# A helical minibinder against a Methylocystis echinoides response regulator

The starting design was a 63-residue, three-helix minibinder set against a response regulator from Methylocystis echinoides. The structures described here are models, and every effect on binding is a judgment computed from them, not a measurement.

Target sequence: MRLLIIEENAIIGEDLELSALDLGFREIMRAHDEAAAIEMARAHPPDLIVCDVRLGASTPGVRAVNEILHHGPAAIVFLTGLLPGNEIVVDDAGVAMLGKPFNTRGLREAISRTTTKPAGSYVQVVIR

Starting binder: PPPPEEARLRAEIAELAEALTAVARERGLPASDVEGTLGPPDSPIEVRIMLIEKLERLLERFQ

This is the structural model for those sequences.
């Protein structure tokens, strides 16, 4: 099972990789931006994508996820910095959200809520 | 005054965050990357314990 981490923050990216290793992932790719994520996914299609989502507008990570899904199936976890009273949600029941800070248990639980999105899927992140 | 266990956890997080900031500086990483790993200062005790374990693992990884 191949994991792609899309995260601009190098320390959070390392944290995600450590948690994924704890869960038994052994093929882990890390992309720091949209272009790198798309190139890596094209060369090595991932089964699971963990992608950071900032509050507010669409991000390069969400654009990368949709481009990758255009070409192949994947399960999606979005990582978000939740604040009390504000919530970022995804309009898709098979896509999971994971709050920061997180640990290995939180990541496992988020993954358990995912379903593999078929190729050509489109996911949208909404602030509510 | 806060319970002694809470004060100890706050101090330990601050010490680990300062160490991680020094490592980030050495690696040319922005200080905001460290801030992004920390969560609210008034987090529940179990979240603070989790954060300590995470920060310790991160420091080990970078060394």
């Amino acid at each position: 099972m191949r994991l792609l981490i899309i995260e601009e923050n190098a320390i959070i990216g390392e944290d995600l990789e450590l948690s994924a290793l704890d869960l038994g992932f052994r093929e882990i790719m890390r992309a720091h931006d949209e272009a790198a994520a798309i190139e890596m996914a094209r060369a090595h299609p991932p089964d699971l994508i963990v992608c950071d989502v900032r509050l507010g507008a669409s991000t390069p990570g969400v654009r990368a996820v949709n481009e990758i899904l255009h070409h192949g199936p994947a399960a999606i976890v979005f990582l978000t910095g939740l604040l009390p009273g504000n919530e970022i949600v995804v309009d898709d029941a098979g896509v999971a959200m994971l709050g920061k800070p997180f640990n290995t248990r939180g990541l496992r639980e988020a993954i358990s809520r995912t379903t593999t999105k078929p190729a050509g899927s489109y996911v949208q992140v909404v602030i509510r | 005054p806060p319970p002694p266990e809470e004060a100890r956890l706050r101090a330990e997080i601050a010490e680990l965050a300062e160490a991680l900031t020094a490592v980030a500086r050495e690696r040319g990483l922005p200080a905001s990357d460290v801030e992004g790993t920390l969560g609210p200062p008034d987090s529940p005790i179990e979240v603070r314990i989790m954060l300590i374990e995470k920060l310790e693992r991160l420091l080990e990884r970078f060394q």

The binder lay across a target helix and its neighboring loops. Its Leu20, Leu29, Thr37, Leu58 and Phe62 gathered around the target's Ile11, while its Asp33 hydrogen-bonded to Asn9 and the backbone of Ala10. Along the binder's third helix, Lys54, Arg57 and Arg61 formed salt bridges with an acidic stretch of the target (Glu14, Asp15, Glu17 and Asp22), and Met50 rested on the target loop around Pro101.

Each variant was compared with its parent, the best design up to that point. All changes were made in the binder.

## V47E

Val47, in the third helix, only grazed the target's Pro101. With V47E, predicted affinity decreased relative to the parent. The variant could not be placed on the target with confidence, and the parent was retained. A carboxylate beside a nonpolar proline ring may have lost water without gaining a partner.

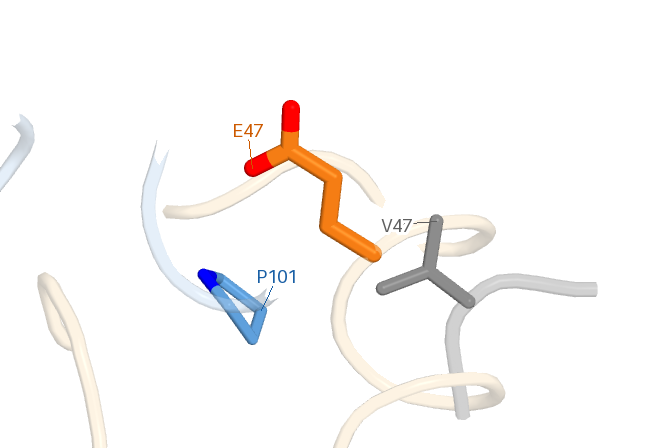
V47E beside the target's Pro101, with the old side chain in gray, the new one in orange and target residues in blue. These views use one predicted model apiece and draw its polar contacts as dashes; only those that persist from model to model count as bonds in the text.

## A24E

Ala24, in the first helix, made marginal contact with the target's Ile11. The predicted outcome of A24E for engagement of the target was a large loss. No reliable bound arrangement emerged, and the change was dropped. Glutamate was probably too long and too polar for the rim of this hydrophobic cluster.

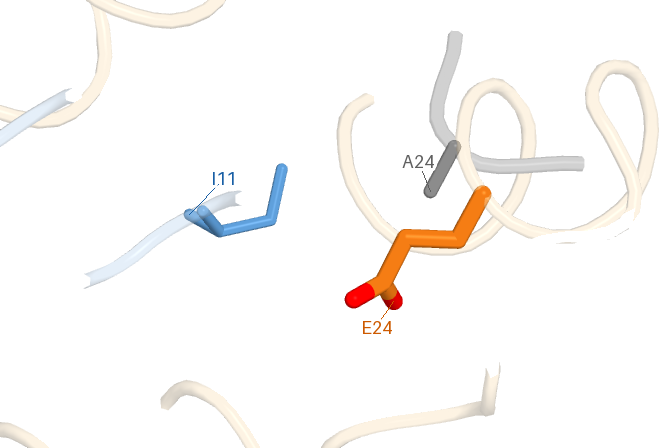
A24E and the target's Ile11.

## S43R

Ser43, in the loop before the third helix, had no stable contact with the target. The model suggested that S43R may render the binder more potent at binding. Arg43 lay against the target's Pro101 and hydrogen-bonded to the backbone of Lys100, so its longer reach plausibly explained the gain. Elsewhere, the binder's Arg57 gained a hydrogen bond to the backbone of Leu18, while Leu58 and Phe62 came away from Ile11. This variant became the parent.

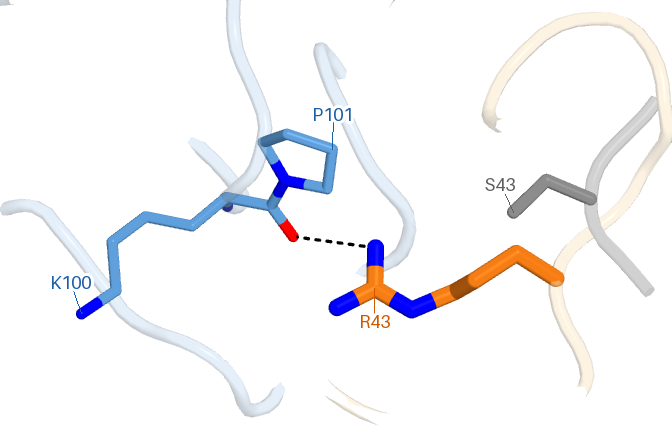
S43R with the target's Lys100 and Pro101.

## V47A and L58F

In this parent, Val47 rested on the target's Pro101, and Leu58, farther along the third helix, lay against Glu14 and Asp15. The calculation placed V47A with L58F below the parent. Ala47 still met Pro101, while Phe58 touched Ile11 and Glu14 but not Asp15. Despite new polar contacts elsewhere, the binder's Arg57 left Leu18 and its Arg61 stopped packing against Glu14. The bulky ring may have shifted the helix, although the smaller Ala47 could also have contributed. Neither change was kept.

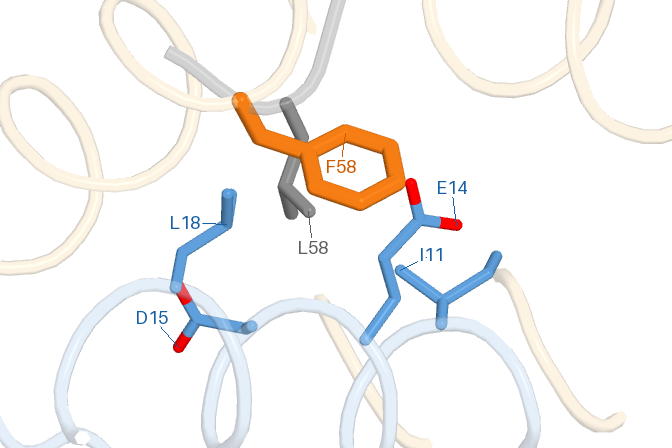
L58F among the target's Ile11, Glu14, Asp15 and Leu18.

## D33V and T37S

Both positions lay in the second helix. Asp33 hydrogen-bonded to the target's Asn9 and Ala10 and touched Ile11, which Thr37 also contacted. In short, the prediction for D33V with T37S was much worse. The model found no dependable docking, and the parent stood. Valine could not accept a side-chain hydrogen bond and serine offered less nonpolar surface, so either change might have been responsible.

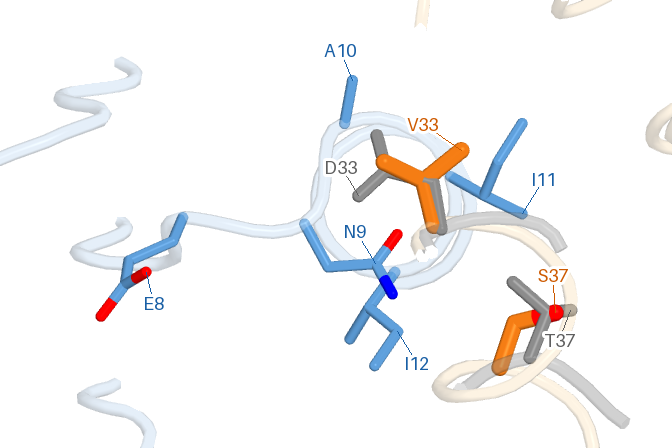
D33V and T37S near the target's Glu8, Asn9, Ala10, Ile11 and Ile12.

## L29M and D33T

Leu29, in the loop after the first helix, covered the target's Ala10 and Ile11, beside the hydrogen bonds made by Asp33. With L29M and D33T, predicted affinity fell far below the parent's. The binding mode was again uncertain, and the pair was discarded. Aspartate is well suited to accepting a bond from an exposed backbone amide at the start of a helix, as at Ala10. Its removal was a plausible cause, though methionine's effect was not isolated.

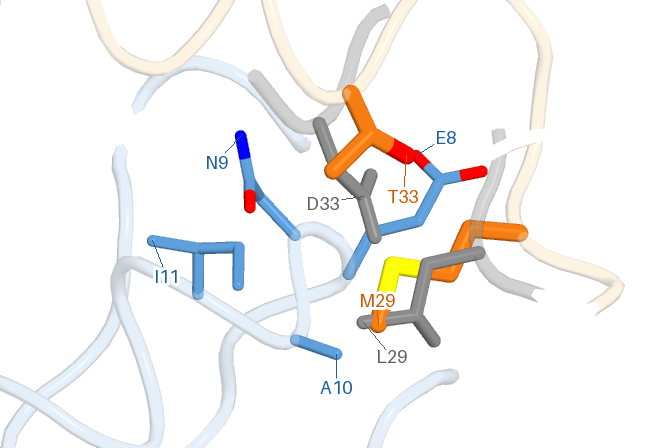
D33T and L29M near the target's Glu8, Asn9, Ala10 and Ile11.

## M50S and K54I

In the third helix, Met50 lay against the target's Asn86, Pro101, Phe102 and Asn103. Lys54 formed a salt bridge with Asp15 and a hydrogen bond to the backbone of Phe102. The computed outcome of M50S with K54I was a severe loss of engagement. No trustworthy complex was obtained, and the parent remained. The pair removed both a broad packing surface and a complementary charge, probably loosening the middle of the interface.

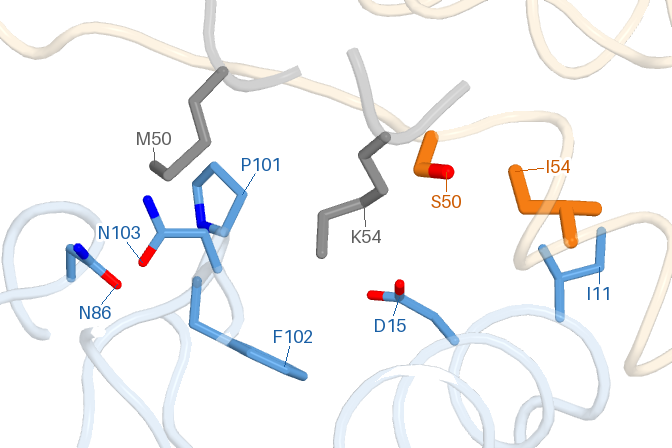
K54I and M50S, laid onto the parent's pose, with the target's Ile11, Asp15, Asn86, Pro101, Phe102 and Asn103.

## R43A and L58A

Arg43 reached the target's Lys100 and Pro101, and Leu58 lay against Glu14 and Asp15. Together, R43A and L58A were predicted to make the binder far less potent at binding. Ala43 had no lasting contact, and Ala58 merely brushed Ile11. The binder's Lys54 also stopped packing against Asp15, and its Arg57 left Leu18. Methyl groups were apparently too short to replace the lost surfaces, though their shares of the loss were unclear. Both changes were set aside.

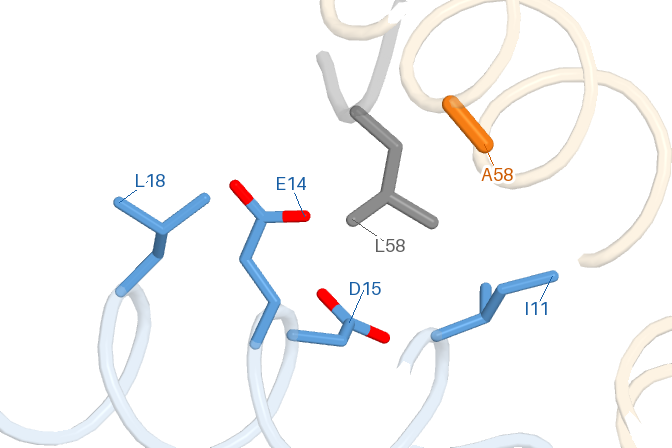
L58A with the target's Ile11, Glu14, Asp15 and Leu18.

## A11P and T37F

The binder's Ala11, in the first helix, had no regular contact with the target, while Thr37 touched the target's Ile11. The computed ranking put A11P with T37F above the parent. Pro11 stayed off the interface, but Phe37 spread across the target's Ile11, Ile12 and Asp15. The binder's Arg61 gained a salt bridge to Glu17 and Phe62 returned to Ile11, while Arg43 and Arg57 lost their bonds to the target backbone. Fuller burial of the isoleucines was the likeliest explanation, although proline was never tested alone. Both changes were carried forward.

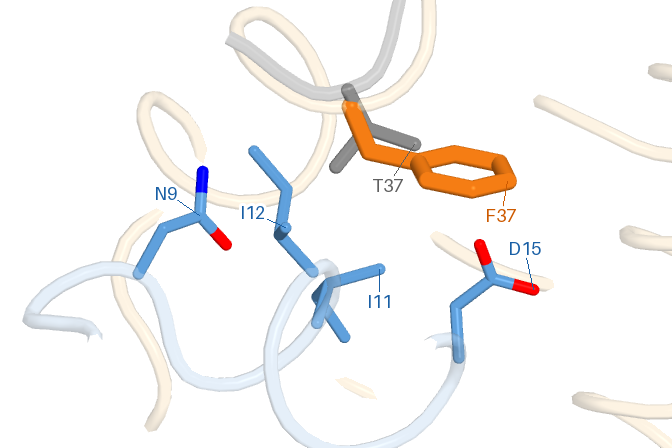
T37F with the target's Asn9, Ile11, Ile12 and Asp15.

## F37L

Phe37 now covered the target's Ile11, Ile12 and Asp15. In a word, the prediction for F37L was neutral. Leucine reached the same residues, although the binder's Leu20 lost touch with Ile11. This suggested that, in this parent, nonpolar bulk mattered more than aromaticity. With no clear gain, Phe37 stayed.

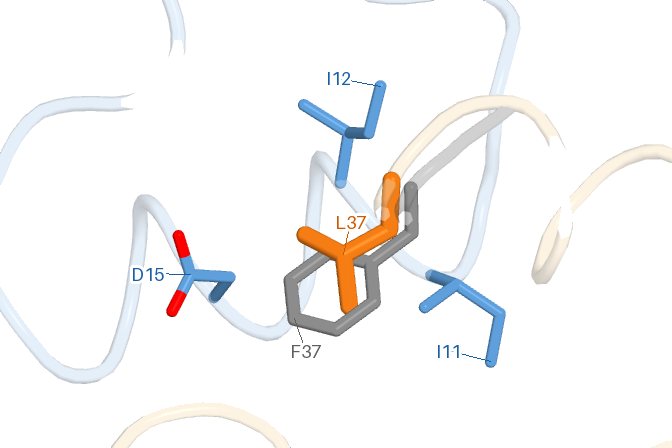
F37L against the target's Ile11, Ile12 and Asp15.

## K54V

Lys54 paired with the target's Asp15 and bonded to the backbone of Phe102. With K54V, modelled affinity decreased relative to the parent. Valine scarcely reached either partner, and the binder's Arg61 lost its packing against Glu14 and its bridge to Glu17. New contacts, from Val34 to the target's Ile11 and from Arg57 to its Thr104, evidently did not compensate. As with the earlier isoleucine, the result pointed to a need for length and positive charge. Lys54 was retained.

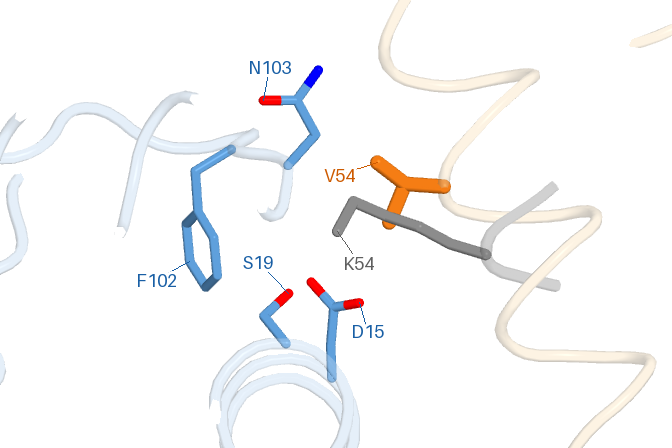
K54V with the target's Asp15, Ser19, Phe102 and Asn103.

## F37Y and R43E

Phe37 lay over the target's Ile11, Ile12 and Asp15, while Arg43 by now only skimmed Pro101. The predicted result of F37Y with R43E was a large loss of engagement. Tyr37 kept the ring's contacts and added a hydrogen bond to Asp15, but the binder's Lys54 no longer packed there, and Glu43 made no persistent contact. The hydroxyl may have crowded Lys54, or the charge reversal may have been unfavorable near an acidic surface. Neither change was adopted.

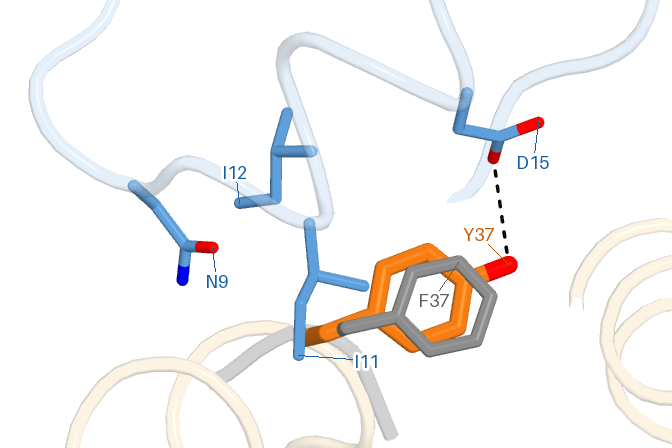
F37Y with the target's Asn9, Ile11, Ile12 and Asp15.

## I13A and E46A

Neither Ile13, in the first helix, nor Glu46, in the third, touched the target consistently. I13A with E46A was predicted to make the binder more potent at binding. The alanines also stayed clear of the target, but other contacts shifted. The binder's Leu29 moved from Ala10 to Ile11, Leu55 joined it and Phe62 met Ala10, while Leu20 left Ile11 and Met50 left Pro101. Direct contacts did not explain the gain; altered helix packing or reduced negative charge might have. This variant became the parent.

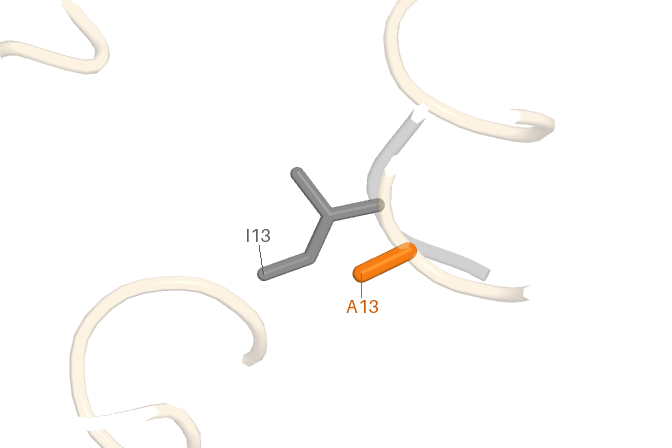
I13A, with the parent laid onto the new pose and no target residue near enough to draw.

## D33I and R61N

Asp33 still bonded to the target's Asn9 and Ala10. Arg61, late in the third helix, lay along Glu14 and Leu18 and formed a salt bridge with Glu14. The model placed D33I with R61N below the parent. Ile33 kept its packing and the backbone hydrogen bond with Asn9 but lost the bond to Ala10. Asn61 hydrogen-bonded to Glu14 but offered no charge and fell short of Leu18. Either loss could have accounted for the decline, and the parent was kept.

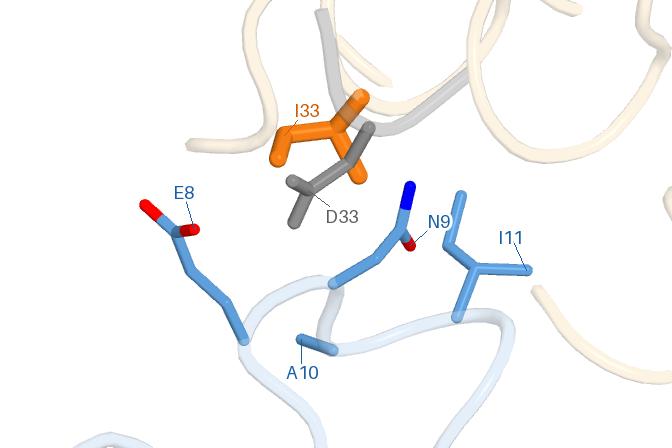
D33I near the target's Glu8, Asn9, Ala10 and Ile11.

## R61K

Arg61 contacted the target's Glu14 and Leu18. The computed verdict on R61K was, briefly, much worse. Lysine kept those contacts and also bridged to Glu17, but it came close to the target's like-charged Arg30. The binder's Leu51, Leu55 and Phe62 lost contacts, while Leu20, Leu29 and Val34 gained others. Repulsion and reseating may both have contributed, though the contacts did not fully explain so large a drop. Arg61 stayed.

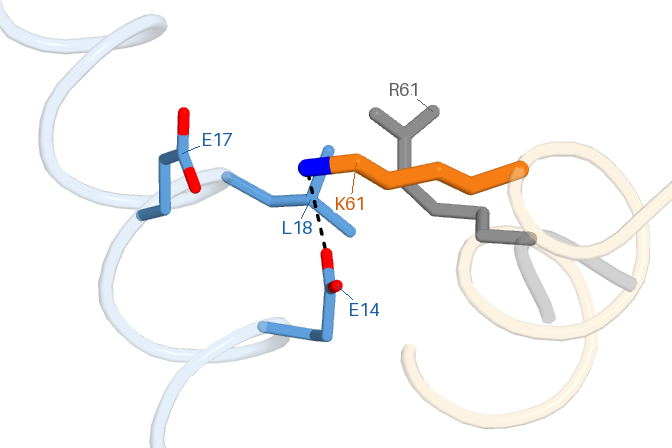
R61K with the target's Glu14, Glu17 and Leu18.

## F37L and V47A

Phe37 covered the target's Ile11, Ile12 and Asp15, and Val47 lightly touched Pro101. With F37L and V47A, predicted affinity dropped sharply. Both new residues kept similar contacts, but the binder's Leu51 left Pro101, Leu55 left Ile11 and Phe62 left Ala10, even as Leu29 and Met50 regained contacts. Because F37L had been neutral in an earlier parent, suspicion fell on V47A or the combination, though the parent had also changed. Neither was carried forward.

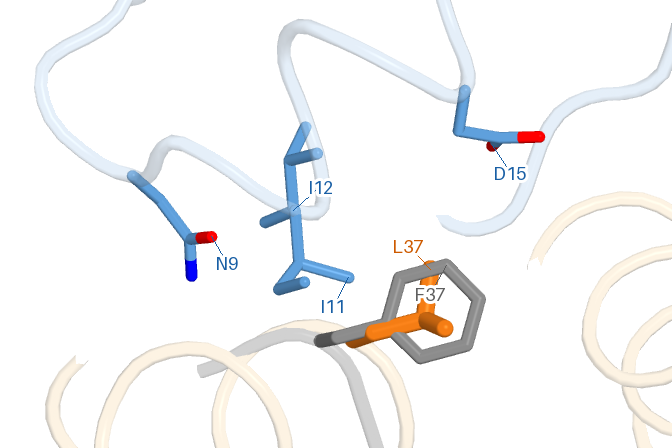
F37L with the target's Asn9, Ile11, Ile12 and Asp15.

## The best design and what the target favors

The best design carried A11P, I13A, T37F, S43R and E46A. It was predicted to bind far better than the starting design, with a confidently modelled interface.

Final binder: PPPPEEARLRPEAAELAEALTAVARERGLPASDVEGFLGPPDRPIAVRIMLIEKLERLLERFQ

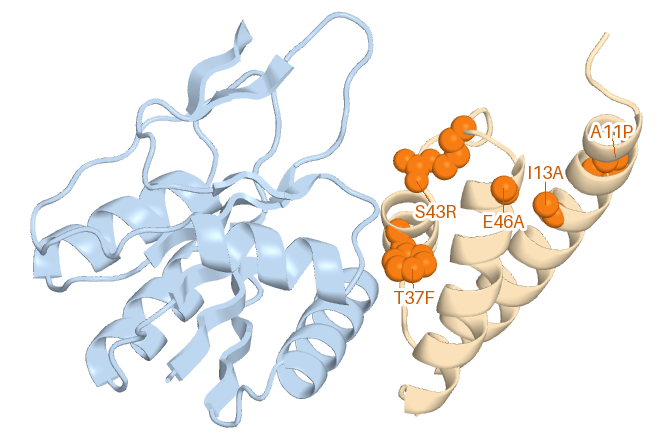
The whole final complex, with the target in pale blue, the binder in pale orange and side chains that differ from the start as orange spheres.

The predictions favored a nonpolar cover over the target's Ala10, Ile11 and Ile12, supplied by the binder's Leu29, Phe37, Leu55 and Phe62. Position 37 suited a large hydrophobic side chain, with phenylalanine the safest choice. Beside it, Asp33 appeared to anchor the start of the target helix, and every variant lacking it fared worse, though always with a second change.

Along the acidic face, the predictions favored long, positive side chains: Lys54 for the target's Asp15 and Arg61 for its Glu14, with Leu58 packed between them. At the target's Pro101, they favored the reach of Arg43 and the nonpolar surface of Leu51, with Val47 left in place nearby.

The predictions argued against glutamate at binder positions 24 and 47, short hydrophobic residues at 54, and lysine at 61. Paired changes also counseled caution with alanine at 47 or 58, phenylalanine at 58, and tyrosine at 37 combined with glutamate at 43.